How does a small helical protein grip a surface that mixes charges with greasy patches? Our target, an FMN-binding negative transcriptional regulator from Alphaproteobacteria, offers glutamates and arginines alongside alanines, leucines and prolines. All structures and effects here are computed, with no experimental confirmation.

Target: MHPNRKFHIAAREEMAALVRAEGFGTLVVPTAAGLRAVHVPLLLEGERLLFHVSRGNAVHGALAAGAEALVVVNGPHAYVSPDWYGLPDRVPTWNYVAVELNGPVRALSEHELVTLLDTLSAEFENRLAPKRPWTSADPSPGHVGRLRKAIAGFALDIREWRGTAKVDQDKPPEIRDRIAAALRERGEEAMAEVMDPSSSLPTGPISDREAPA

Starting binder: PPDYSAYLDRFDLSPAARRNSEAILSDLYAAADRDERSGGDELSPTVRYALSLLRSRLRRALRGARRRRR

Each round edits the best design so far, the parent.

## Round 1: R10Q, S14N

How is binding affected by R10Q with S14N? It is predicted to improve, giving us a new parent. In helix 1, R10 only grazes target I206, whereas Q10 hydrogen-bonds to its backbone and packs against target P205. In the following loop, N14 keeps serine's backbone bond to target N126 and adds packing and hydrogen bonds there and at target A122. Either amide could be responsible.

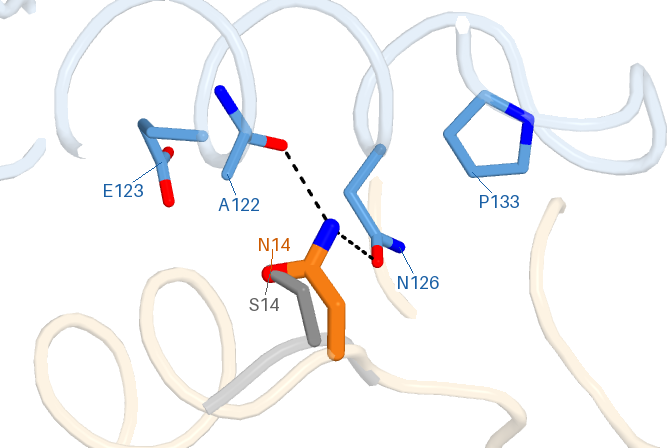
S14N near target A122, E123, N126 and P133, with the old side chain gray, the new orange and target residues blue. Here and below, any dashes link polar atoms that lie close in one sampled model; the description keeps to bonds found in a majority of the models.

## Round 2: A16P, Y29W, L53K

Can you tell how binding shifts with A16P, Y29W and L53K? Sharply downward, by prediction. In helix 2, P16 loses alanine's contact with target T119, and W29 loses tyrosine's hydrogen bond to target P202. In helix 3, K53 gains a salt bridge to target E22. Binder N14 also loses its bonds to target N126, but we cannot yet single out a cause.

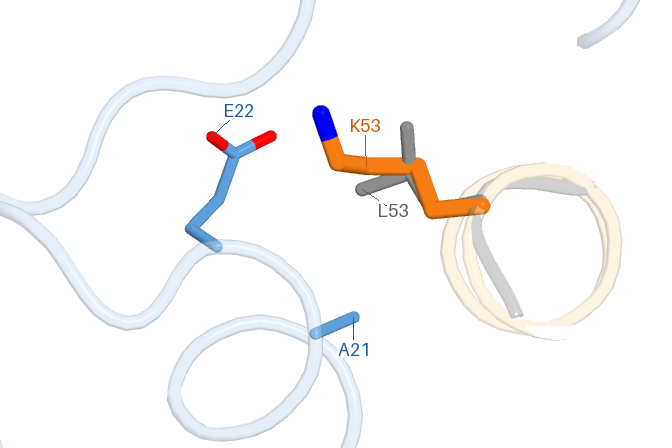
L53K beside target A21 and E22.

## Round 3: S38Q, L53K, R67Q

True or false: S38Q, L53K and R67Q boost affinity? False; predicted affinity stays about level, so the parent stands. Binder positions 38 and 67 make no lasting contact before or after. K53 trades leucine's packing on target A21 and E22 for the E22 salt bridge, perhaps an even exchange.

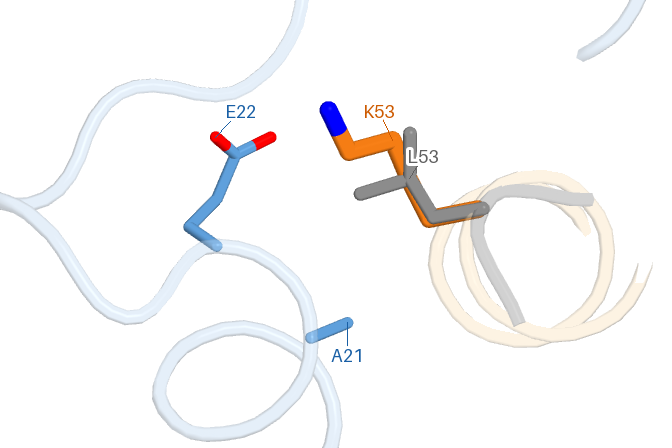
L53K with target A21 and E22.

## Round 4: R57Q, R68V

What do R57Q and R68V do to binding? They leave it essentially unchanged in the model, and neither is kept. In helix 3, Q57 preserves the hydrogen bond to target A21 while removing a positive charge near target R127. In the tail, V68 loses arginine's bond to the backbone of target P212. The effects may cancel, or both be small.

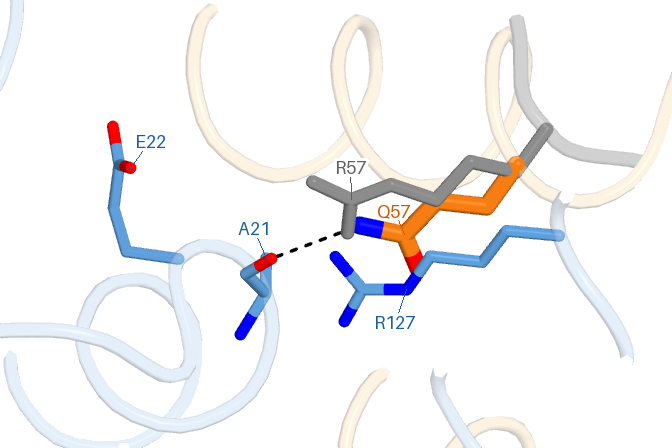
R57Q among target A21, E22 and R127.

## Round 5: L28S, Y29W, R67Q

Would dropping L28S, Y29W and R67Q mean missing a better binder? Yes; predicted binding improves, and this becomes the parent. S28 largely gives up leucine's packing on target A17 and L201. W29 stays against L201 without tyrosine's hydrogen bond, and Q67 remains uninvolved. These contacts hardly explain a gain, though elsewhere binder Y4 now meets target P202, and binder R34 pairs with target E13.

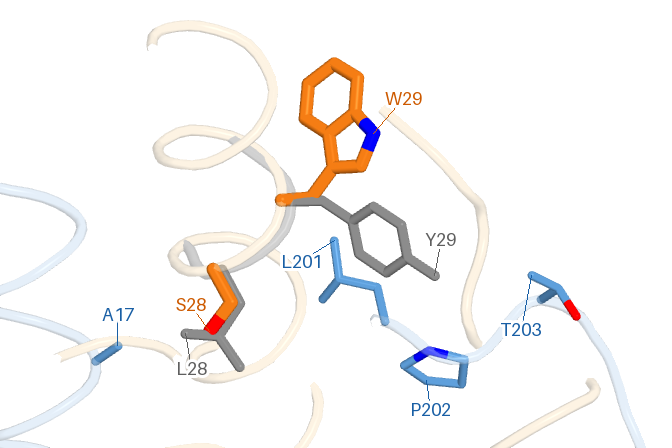
Y29W and L28S near target A17, L201, P202 and T203.

## Round 6: S28A, R34Q

Is S28A with R34Q worth pursuing? Not for binding, which is computed to be about the same. A28, like serine, only brushes target L201. Further along helix 2, Q34 forfeits the salt bridge to target E13, suggesting that this pairing is dispensable.

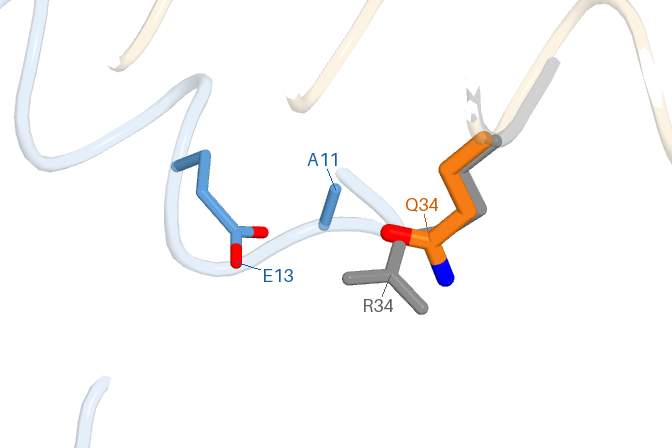
R34Q beside target A11 and E13.

## Round 7: A16P, A30V, R34K

How does binding respond to A16P, A30V and R34K? Very badly, in the prediction. In the parent, A16 rests on target T119, while A30 and R34 engage target E13. The variant cannot be placed reliably, so we have no new contacts to read.

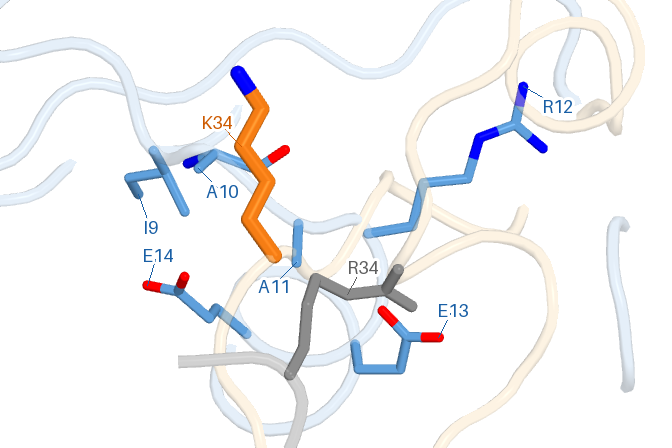
R34K laid onto the parent's pose, near target I9 through E14.

## Round 8: A16P, R34K, L53K

Which way does binding move with A16P, R34K and L53K? Far downward, the model says. The parent's contacts with target T119, E13, A21 and E22 give way to an uncertain arrangement. Since K53 was tolerated in round 3, suspicion falls on the other edits.

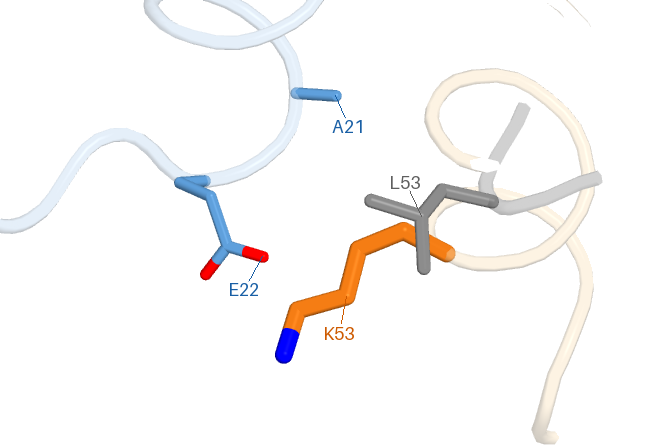
L53K next to target A21 and E22.

## Round 9: N14Y, P45L, S52N

True or false: N14Y, P45L and S52N raise affinity? False; predicted affinity plunges, and no dependable pose emerges. Tyrosine probably cannot reproduce N14's hydrogen bonds to target A122 and N126. But helix 3 changes too, where P45 lay against target V167 and S52 skimmed target E193, so the blame is unresolved.

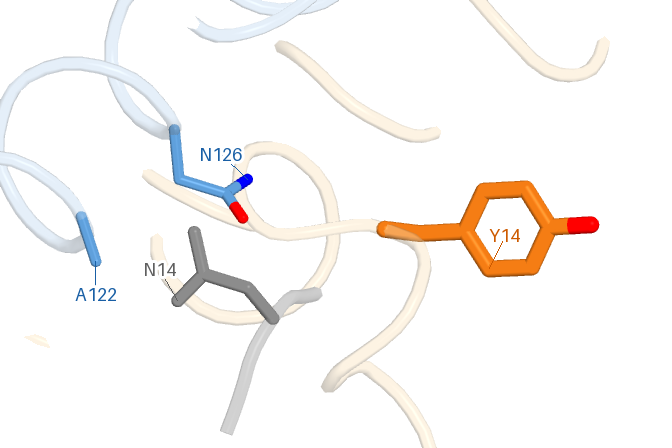
N14Y laid onto the parent's pose, beside target A122 and N126.

## Round 10: L25V, L51M, R55E

What happens to binding with L25V, L51M and R55E? It is expected to weaken. V25 still packs on target P202, and M51 keeps target L201 while also reaching P202. E55, however, loses arginine's hydrogen bond to the backbone of target S200. A carboxylate cannot donate that bond, making R55E a plausible but unproven cause.

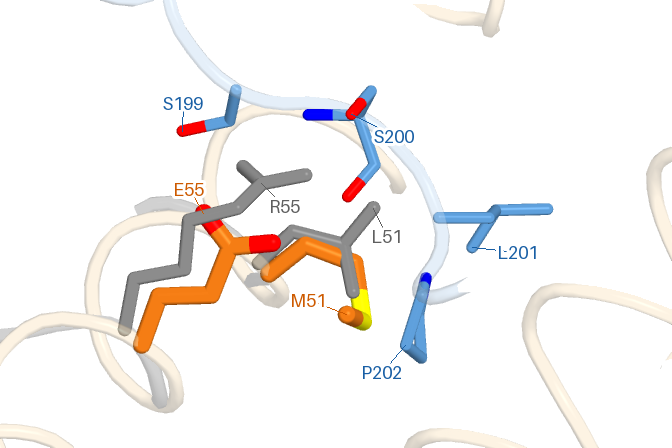
R55E and L51M along target S199, S200, L201 and P202.

## Round 11: A16P, G64A

Would we miss anything by discarding A16P with G64A? No; modelled binding falls steeply. P16 keeps target T119 and adds A122, while A64 reaches target P130, which glycine did not. Yet binder D12 loses its backbone bond to target N126. Proline's rigid ring may disturb the loop leading into helix 2.

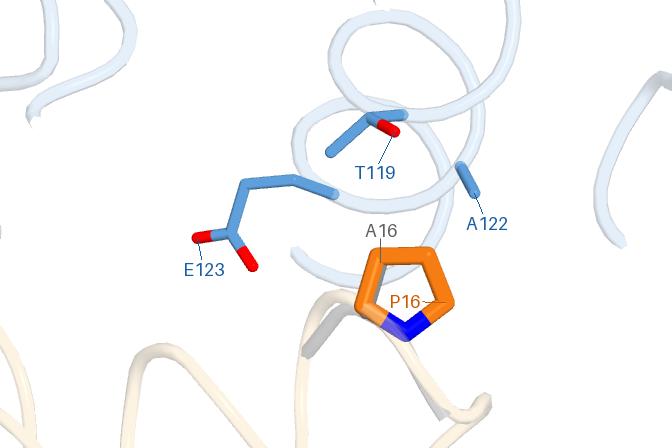
A16P near target T119, A122 and E123.

## Round 12: Q10R, I24V, S44N

Do Q10R, I24V and S44N deserve following up? No; they are predicted to bind far worse, with no trustworthy placement. In the parent, Q10 bonds to target I206, I24 packs on target R20 and A21, and loop residue S44 bonds to target E14. Reversing round 1's glutamine, trimming the isoleucine or lengthening the serine could each contribute.

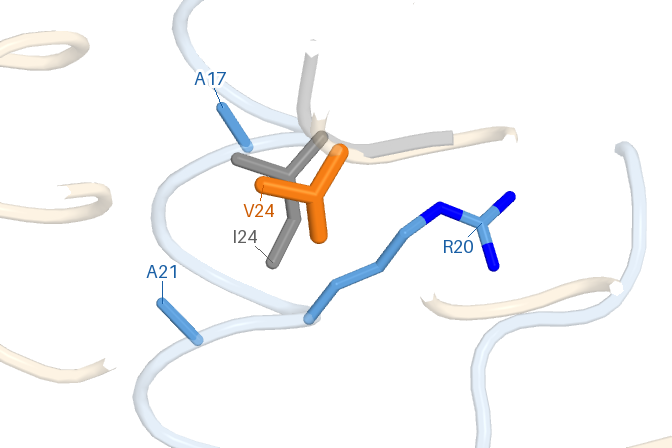
I24V among target A17, R20 and A21.

## Round 13: A16P, R34K

How is binding affected by just A16P and R34K? It drops heavily in the model, and the pose is unresolved. Lysine could in principle preserve arginine's pairing with target E13, which round 6 lost harmlessly. That points toward proline beside target T119, although R34K is never tested without it.

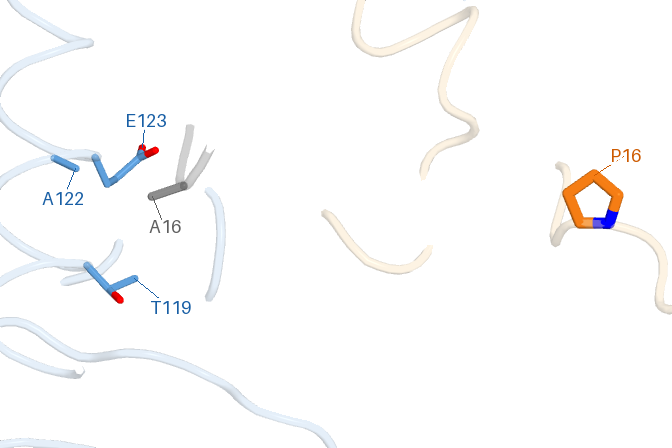
A16P laid onto the parent's pose, near target T119, A122 and E123.

## Round 14: G40S, L53K

Can you say how binding shifts with G40S and L53K? Hardly at all, by prediction, and the parent remains. Loop position 40 has no stable contact either way. K53 again pairs with target E22 but leaves target A21, apparently another even trade.

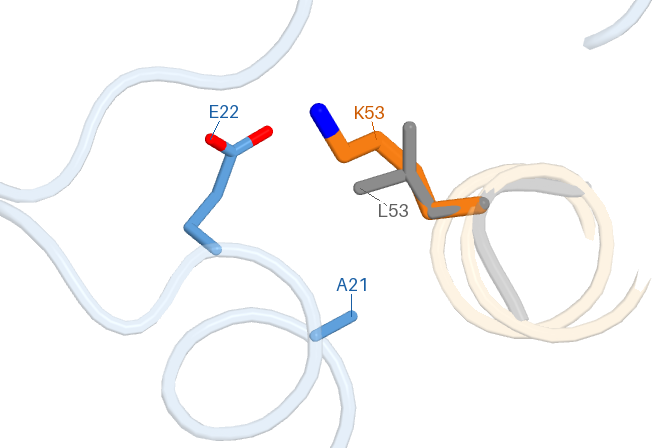
L53K alongside target A21 and E22.

## Round 15: A16P, G40S

True or false: A16P with G40S strengthens binding? False; computed binding declines. S40 stays clear of the target, while P16 adds target A122 to alanine's T119 contact. Because G40S was just tolerated, proline is the likelier cause, though its own contacts do not show why.

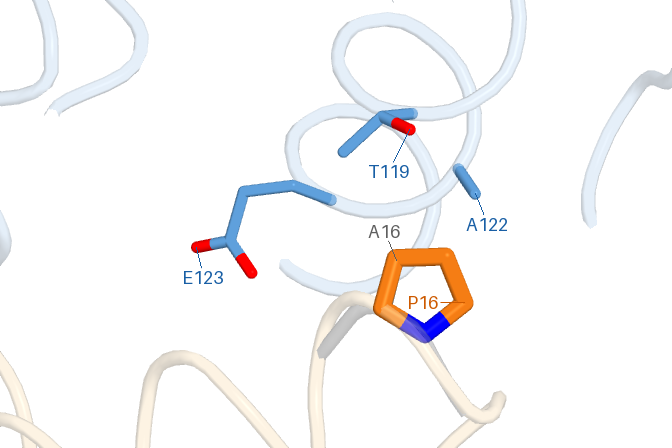
A16P beside target T119, A122 and E123.

## What this target wants

The best design is round 5's, carrying R10Q, S14N, L28S, Y29W and R67Q, and it is predicted to bind far better than the start.

Final binder: PPDYSAYLDQFDLNPAARRNSEAILSDSWAAADRDERSGGDELSPTVRYALSLLRSRLRRALRGARQRRR

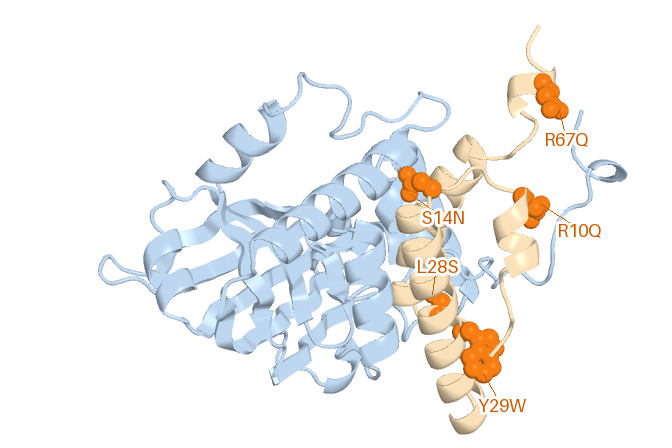
The final complex, with the target pale blue, the binder pale orange and changed side chains as orange spheres.

The predictions favor amides at binder positions 10 and 14, bonding to target I206, A122 and N126. They favor nonpolar packing from binder L25, W29 and L51 on target L201 and P202, with room for a small residue at 28. The best model also keeps I24 against target R20 and A21, S44 bonded to target E14, and R55 donating to target S200, though none is tested alone. Binder D27 pairs with target R20, and Y49 lies on target L18 and V194, but neither is varied.

Adding a salt bridge at binder position 53 or removing the charge at 57 brings no predicted gain. Above all, the predictions favor keeping alanine at 16, since every variant with proline there fares worse.